A proline in one of the target's helices sits at the heart of this binding site, offering a small nonpolar surface with charged side chains nearby. The target is phosphopantetheine adenylyltransferase from a Spirochaetales bacterium, and the binder is a 118-residue nanobody. Every structure and outcome here is computed, so each statement about binding is a prediction rather than a measurement.

Target sequence: MSDNNRTAMLPGSFDPPTNGHIDIIERSATLFEKLYVVVADNVQKQPLFTPVERMEMLRTILAEHKNIEVVSYQGLVVDFARTHGVGVMIRGVRALVDFGYEFELAMTNKQLNPDLEVLFMPTSPQFFQLRSSAIKEMAAYGADISPMVPPLVVEMMRKRIKLLTL

Starting nanobody: QVQLQESGGGLVQAGGSLRLSCAGSGRLSDSYEVAWFRQAPGKEREFVSSIRWGTGKTVYRDSVKGRFTIARDNAANAVYLQMNSLKPEDTAVYYCAAFDLLGPKSYWGQGTQVTVSS

This is the structural model for those sequences.
């Protein structure tokens, strides 16, 4: 029997990493022997941060977790799972309205890789509304986003938004 | 509401040590994350280190890891930054900030100067 059900992946854009992302990642790391945090390299047209920048932020934030490996990946997440021996993909769910989309995506992924199980993890209540796109928009209008992102990300967001609005 | 007061800055020779303190006037609770930032003359403010009050989880920027240690003291309602093996490039105004993860508010101190001479 393969031990790939002891290895999970958690894909996302992480642009930027939010406190909601970190919450789901750290909770998942307690459940599995190994967790890949997979930065999507080819999903966004105009990311706020490069994949390398996003990986570096996540590695710094998650440095205490010895069972977490942060990587970037171009391609289908089911192919990543196949080539890295991943048996479980974790999806954060913020609200019931998002579940329909996530369920359909999970069914598609299961057809493409029947050996990959999808687990849904609800976000902690305090992070319910933390969408990266909303945080970017709030920051662009000068709203205080500092409680929504890890402290390392606060200054990186401020600097990046300042450069884009010059 | 929380008011933050930094102290412990000063002038020190390269290789020396300083301990910065960040004392809160309001109780720092499990929902707070406390961080140190610094700003050198002519540079943008940058993250140094943080600690989650409730869990003790710490984060360090790479350039200070192994030299700086952040710690909380619940009884003193304070966060400390022990800075060892100081370098001239650590010269900056150091700011303490507290972020309430349950609320929309952030709180900032006024800063304390650290100067490292060669």
């Amino acid at each position: 029997m393969s031990d790939n059900n002891r290895t999970a992946m958690l894909p996302g854009s992480f642009d930027p990493p939010t406190n909601g992302h970190i919450d789901i990642i750290e909770r998942s790391a307690t459940l599995f022997e190994k967790l890949y945090v997979v930065v999507a390299d080819n999903v966004q047209k105009q990311p706020l941060f490069t994949p390398v920048e996003r990986m570096e932020m996540l590695r710094t934030i998650l440095a205490e977790h010895k069972n977490i490996e942060v990587v970037s990946y171009q391609g289908l997440v089911v192919d990543f799972a196949r080539t890295h021996g991943v048996g479980v993909m974790i999806r954060g769910v913020r609200a019931l309205v998002d579940f329909g989309y996530e369920f359909e995506l999970a069914m598609t992924n299961k057809q493409l890789n029947p050996d990959l199980e999808v687990l849904f993890m609800p976000t902690s209540p305090q992070f319910f509304q933390l969408r990266s796109s909303a945080i970017k928009e709030m920051a662009a209008y000068g709203a205080d986003i500092s409680p929504m992102v890890p402290p390392l990300v606060v200054e990186m967001m401020r600097k990046r938004i300042k450069l884009l609005t010059l | 509401q929380v008011q933050l007061q930094e102290s412990g800055g000063g002038l020190v020779q390269a290789g020396g040590s300083l301990r910065l303190s960040c004392a809160g006037s309001g109780r720092l609770s499990d929902s707070y994350e406390v961080a140190w930032f610094r700003q050198a003359p002519g540079k943008e403010r940058e993250f140094v280190s943080s600690i989650r009050w409730g869990t003790g989880k710490t984060v360090y920027r790479d350039s200070v890891k192994g030299r700086f240690t952040i710690a909380r003291d619940n009884a003193a309602n304070a966060v400390y930054l022990q800075m060892n093996s100081l370098k001239p490039e650590d010269t900056a105004v150091y700011y303490c900030a507290a972020f309430d993860l349950l609320g929309p508010k952030s709180y900032w101190g006024q800063g304390t100067q650290v100067t490292v001479s060669s």

Numbering runs sequentially along each chain, with no antibody scheme applied. That proline is target P151, and binder residues E33, A35, F37, F47, S50 and F99 gather around it. Each variant is built on, and compared with, the best design so far, which we call the template.

Does S106V give the target a stronger partner? S106, in the binder's CDR3 loop, hydrogen-bonds to target D144.

Result: No, a much weaker one is predicted, and the template stays. The variant finds no reliable binding position. Valine has no hydroxyl to offer the aspartate, which suggests that this polar contact helps seat the loop.

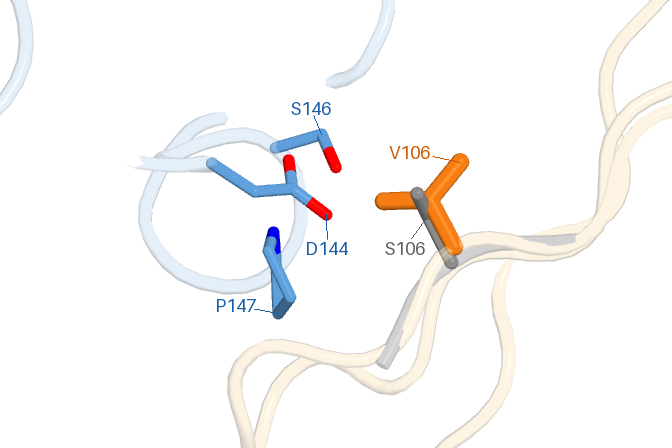
S106V overlaid on the template's pose near target D144, S146 and P147, with the old side chain gray, the new one orange and target residues blue, as in all close-ups. Throughout, dashed lines are the polar contacts of just the one model drawn; a bond that most other predictions lack is treated as absent in the text.

What does K57S do to affinity? K57, in CDR2, lies against target E26 and forms a salt bridge with it.

Result: It sharply reduces predicted affinity and is dropped. No convincing complex emerges. Serine is short and neutral, and in this template nothing else pairs with E26, so that acid is probably left without a partner.

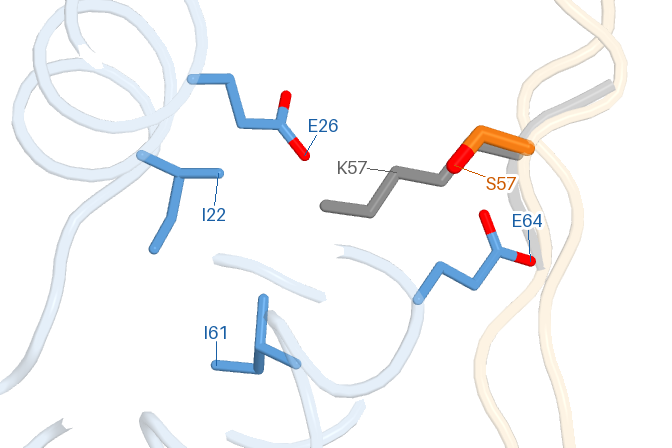
K57S overlaid on the template's pose, with target I22, E26, I61 and E64.

Is G103A a help, a hindrance or neither? G103, in CDR3, only grazes target P147.

Result: A predicted help, and it joins the template. A103 makes no lasting contact itself, but its neighbor P104 now rests on target P147. Alanine allows fewer backbone shapes than glycine, so it may steady the loop in a useful position.

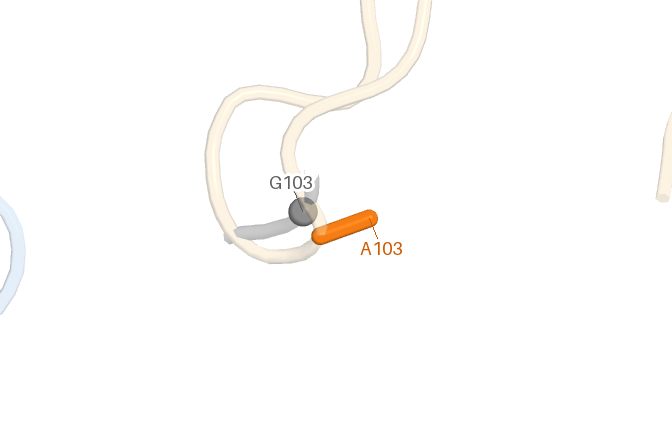
G103A, with no target residue close enough to draw.

Is K105H likely to gain or lose affinity? K105, also in CDR3, just brushes target P147.

Result: Likely to lose a great deal, so the lysine stays. H105 only skims target D144 and S146, and binder P104 comes off P147. A shorter, mostly neutral ring may disturb the loop, showing how a residue with little direct contact can still matter.

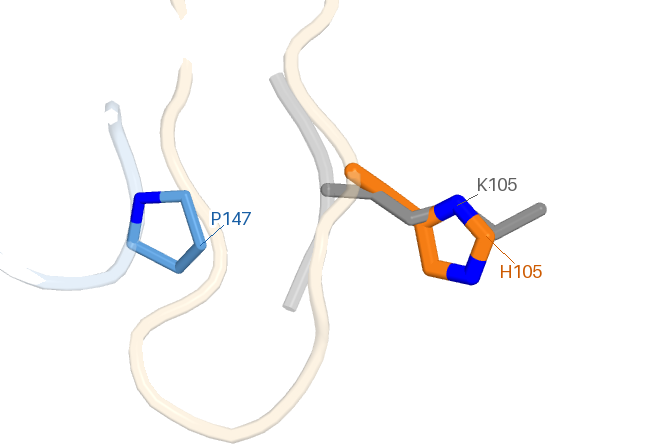
K105H beside target P147.

Would E33P make a stronger partner? E33, in CDR1, presses against target P151.

Result: No, a far weaker one in the prediction, and it is set aside. The variant has no dependable placement on the target. Glutamate's reach or charge may be needed here, and proline could also distort the backbone.

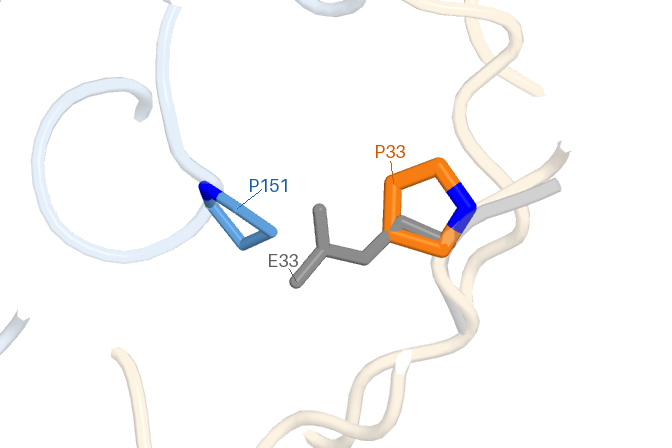
E33P overlaid on the template's pose, next to target P151.

How does L101K affect affinity? L101, in CDR3, leans on target P147.

Result: It raises predicted affinity and is carried forward. K101 lies against target N19 and hydrogen-bonds to the backbone of V149, plausibly because lysine combines a long flexible stem with a polar tip. Meanwhile, binder R52 gains a salt bridge to target E26, while K57 keeps its own bridge but no longer packs closely there.

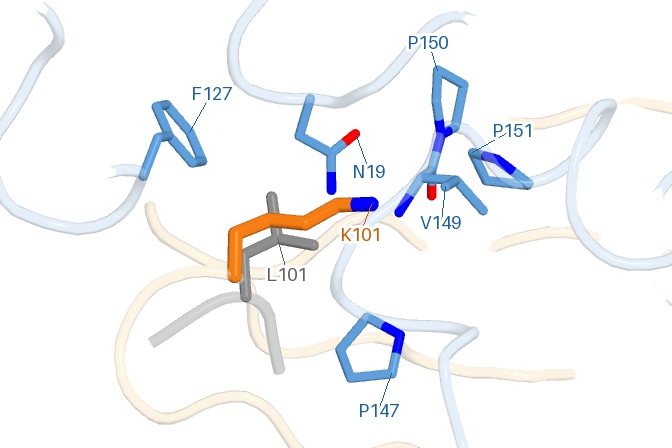
L101K among target N19, F127, P147, V149, P150 and P151.

What is the verdict on L102N: help, hindrance or neither? L102, in CDR3, sits against target Q126.

Result: Neither, really, as modeled, and the template keeps leucine. N102 makes only glancing contact with Q126, so close packing here seems to contribute little.

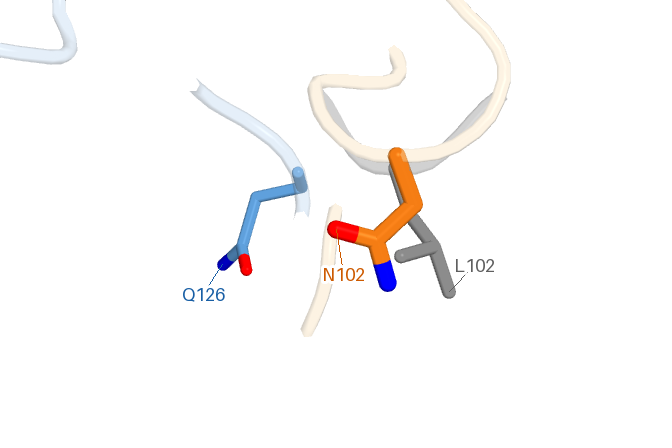
L102N beside target Q126.

Should we expect E33Y with A35S to gain or lose affinity? Both original CDR1 residues rest on target P151.

Result: Expect a heavy loss, so neither is kept. The nanobody binds in a different pose, where Y33 packs against and hydrogen-bonds to target D144 and S35 has no consistent contact. The fit around P151 appears disrupted, though the pair does not separate the effects of each substitution.

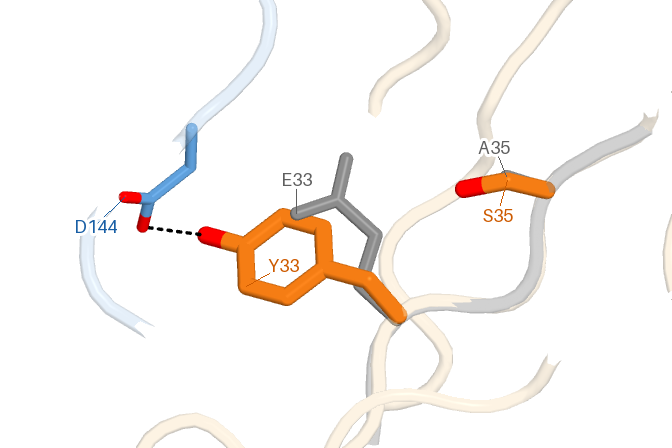
E33Y and A35S near target D144, with the old binder overlaid on the new pose.

Does E33V offer the target a stronger partner? This time the glutamate touching target P151 is replaced on its own.

Result: No, a much weaker one is computed, and E33 stays. The pose shifts again, bringing V33 against target D144. Every variant lacking E33 has lost the original pose, suggesting that this glutamate helps orient the binder in a way that nonpolar character alone cannot.

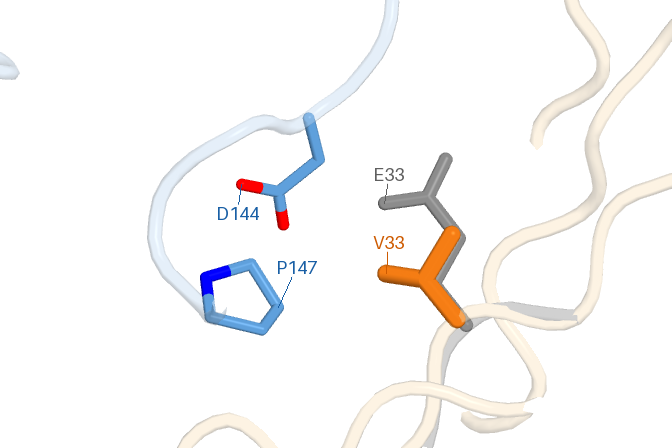
E33V near target D144 and P147, with the old binder overlaid on the new pose.

What happens to affinity with F99R? F99, in CDR3, covers target S146 and P151.

Result: Predicted affinity falls steeply, and the template is unchanged. R99 hydrogen-bonds to the backbone of target S146 and lies on P147, but leaves P151. Binder K57 picks up target H65, while binder E44 and K101 lose their packing on K159 and N19. Like charges also draw together, binder E46 with target E155 and binder R61 with target K159. The new hydrogen bond is probably poor compensation for an aromatic ring against proline.

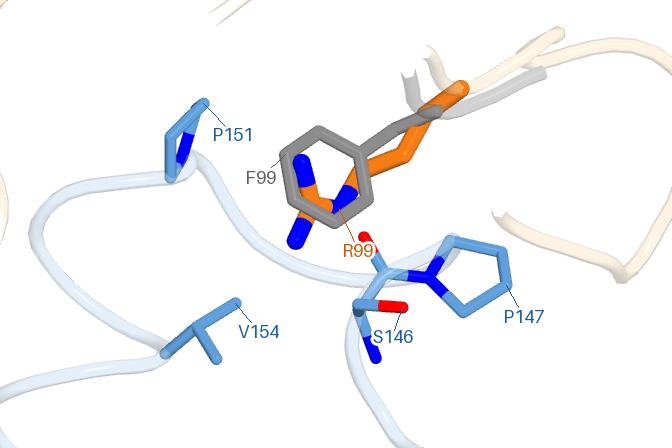
F99R with target S146, P147, P151 and V154.

Does K57A help, hinder or do neither? In the current template, K57 still forms its salt bridge to target E26.

Result: Neither, by the prediction, so K57 remains. A57 gives up the bridge and merely brushes target E64. The contrast with K57S may come from binder R52, which has since paired with E26 and could make the lysine redundant. Both the template and the replacement differ, however, so this is an inference.

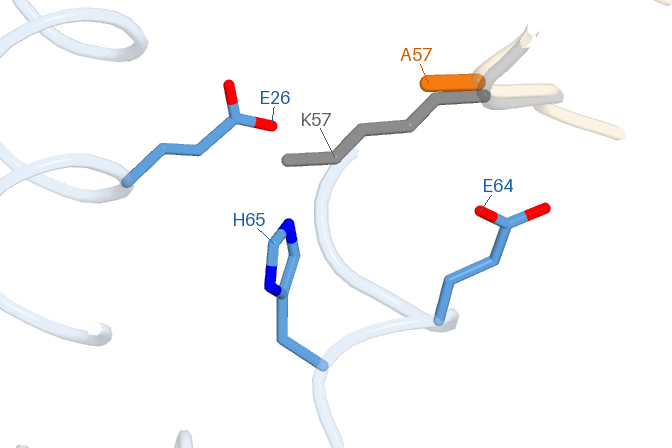
K57A with target E26, E64 and H65.

Is V59P with S106D likely to gain or lose affinity? V59, in CDR2, nestles against target T60 and I61, and S106 now hydrogen-bonds to target D144 and S146.

Result: Likely to lose substantially, and both are discarded. P59 retains only I61. D106 touches S146 and forms a salt bridge with target R158, but also brings a negative charge next to D144. Binder F99 gains target V154, while binder E44 loses its bridges to R158 and K162 and binder S50 leaves P151. Charge repulsion and poorer packing are both plausible causes, and this variant cannot distinguish them.

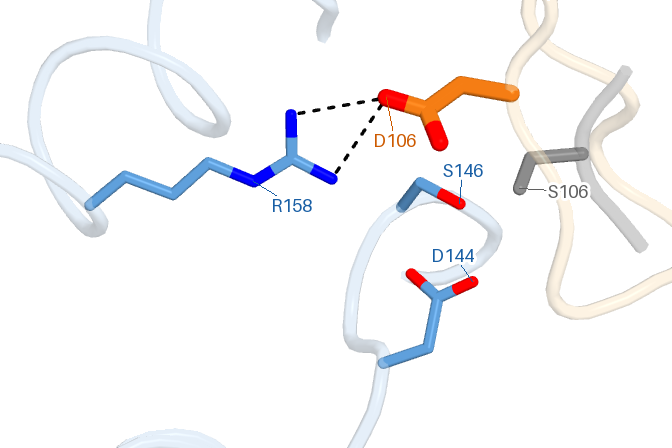
S106D with target D144, S146 and R158.

Do K57G and L102I together make a stronger partner? K57 pairs with target E26, and L102 rests on target Q126.

Result: No, an equivalent one is predicted, and the template stands. G57 only skims target E64, I102 keeps the Q126 contact, and binder F99 adds one with P147. This agrees with the tolerance K57A and L102N showed on the same template.

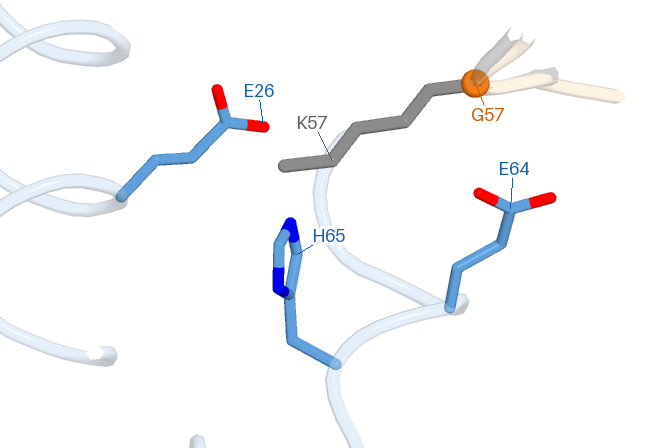
K57G with target E26, E64 and H65.

What does V59I do to affinity? It adds one carbon to the CDR2 side chain lying on target T60 and I61.

Result: It greatly reduces predicted affinity, so valine stays. I59 touches the same residues, while binder K101 loses its packing on target N19. Extra bulk may nudge the binder out of place, but the contacts do not really explain so large a drop.

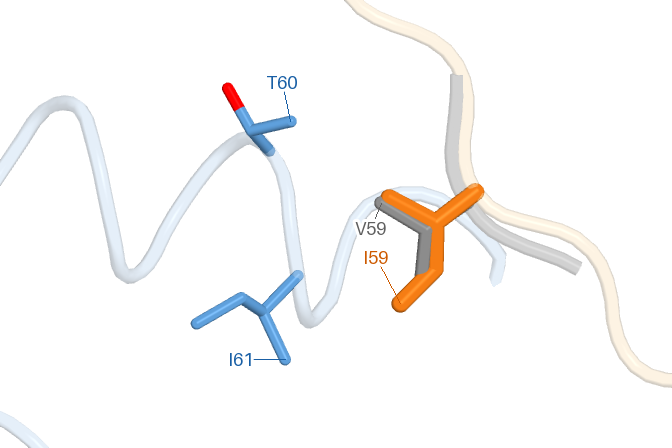
V59I against target T60 and I61.

Is A103P with P104L a help, a hindrance or neither? In CDR3, A103 has no persistent target contact, and P104 sits on target P147.

Result: A help in the model, and both enter the template. P103 still stays clear of the target, while L104 spans P147 and M148, and binder F37 gains target V154. The improvement comes despite binder E46 and R61 approaching like charges at target E155 and K159. Proline may brace the loop while leucine covers more nonpolar surface, but the credit belongs to the pair.

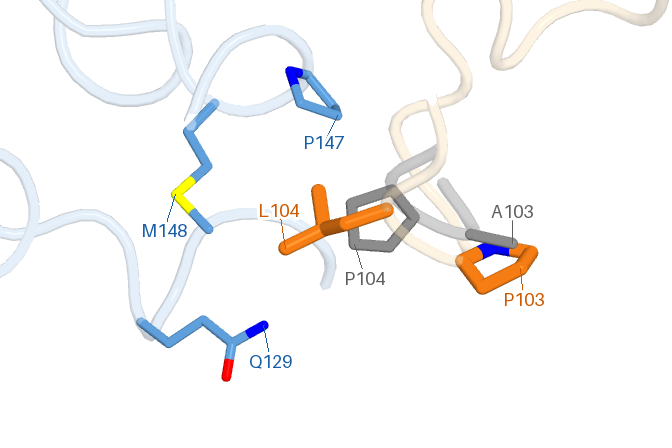
A103P and P104L with target Q129, P147 and M148.

Would T58V gain or lose affinity? T58, in CDR2, hydrogen-bonds to target E64 through both its backbone and its side chain.

Result: Likely neither; predicted affinity holds, and T58 is retained. V58 loses the hydroxyl but preserves the backbone bond, so the side-chain bond appears dispensable.

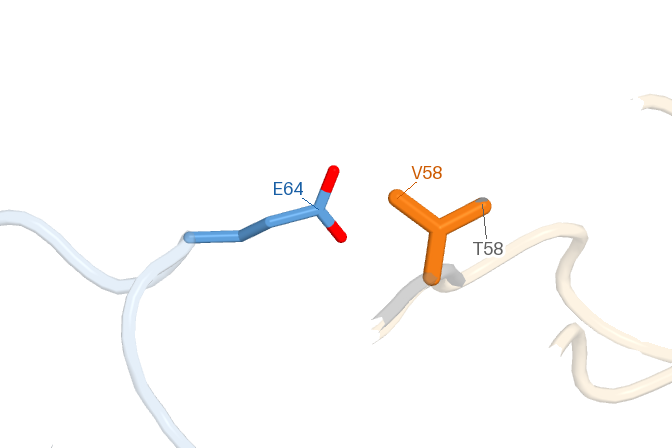
T58V beside target E64.

The best design overall carries L101K, G103P (by way of alanine) and P104L, all in CDR3. It is predicted to bind far better than the starting nanobody, with a confidently modeled interface.

Final nanobody: QVQLQESGGGLVQAGGSLRLSCAGSGRLSDSYEVAWFRQAPGKEREFVSSIRWGTGKTVYRDSVKGRFTIARDNAANAVYLQMNSLKPEDTAVYYCAAFDKLPLKSYWGQGTQVTVSS

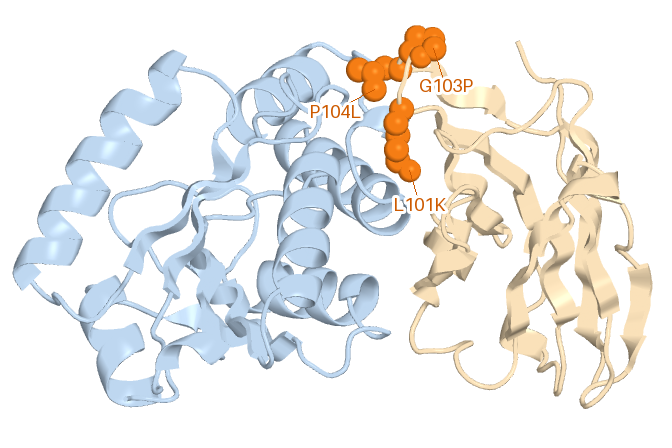
The final complex, with the target pale blue, the binder pale orange and side chains that differ from the start shown as orange spheres.

So what does this target want from a binder? The predictions favor a close fit around target P151, supplied by binder E33, A35, F37, F47, S50 and F99, with glutamate kept at 33 and an aromatic ring at 99. In CDR3, they favor proline at 103 together with leucine at 104, which covers target P147 and M148. Lysine is preferred at 105 and at 101, although K101 ends up against target F127, so its earlier contacts may not be the whole explanation. Position 106 does best with serine, whose hydroxyl meets target D144.

In CDR2, the models favor valine at 59 against target T60 and I61, and a positive partner for target E26, a role shared by R52 and K57. Positions 58 and 102 look forgiving, as does 57 once R52 is engaged. The predictions argue against replacing E33 or F99, putting histidine at 105, adding bulk at 59 or removing the hydroxyl at 106, and they give reason for caution about placing another acid beside target D144.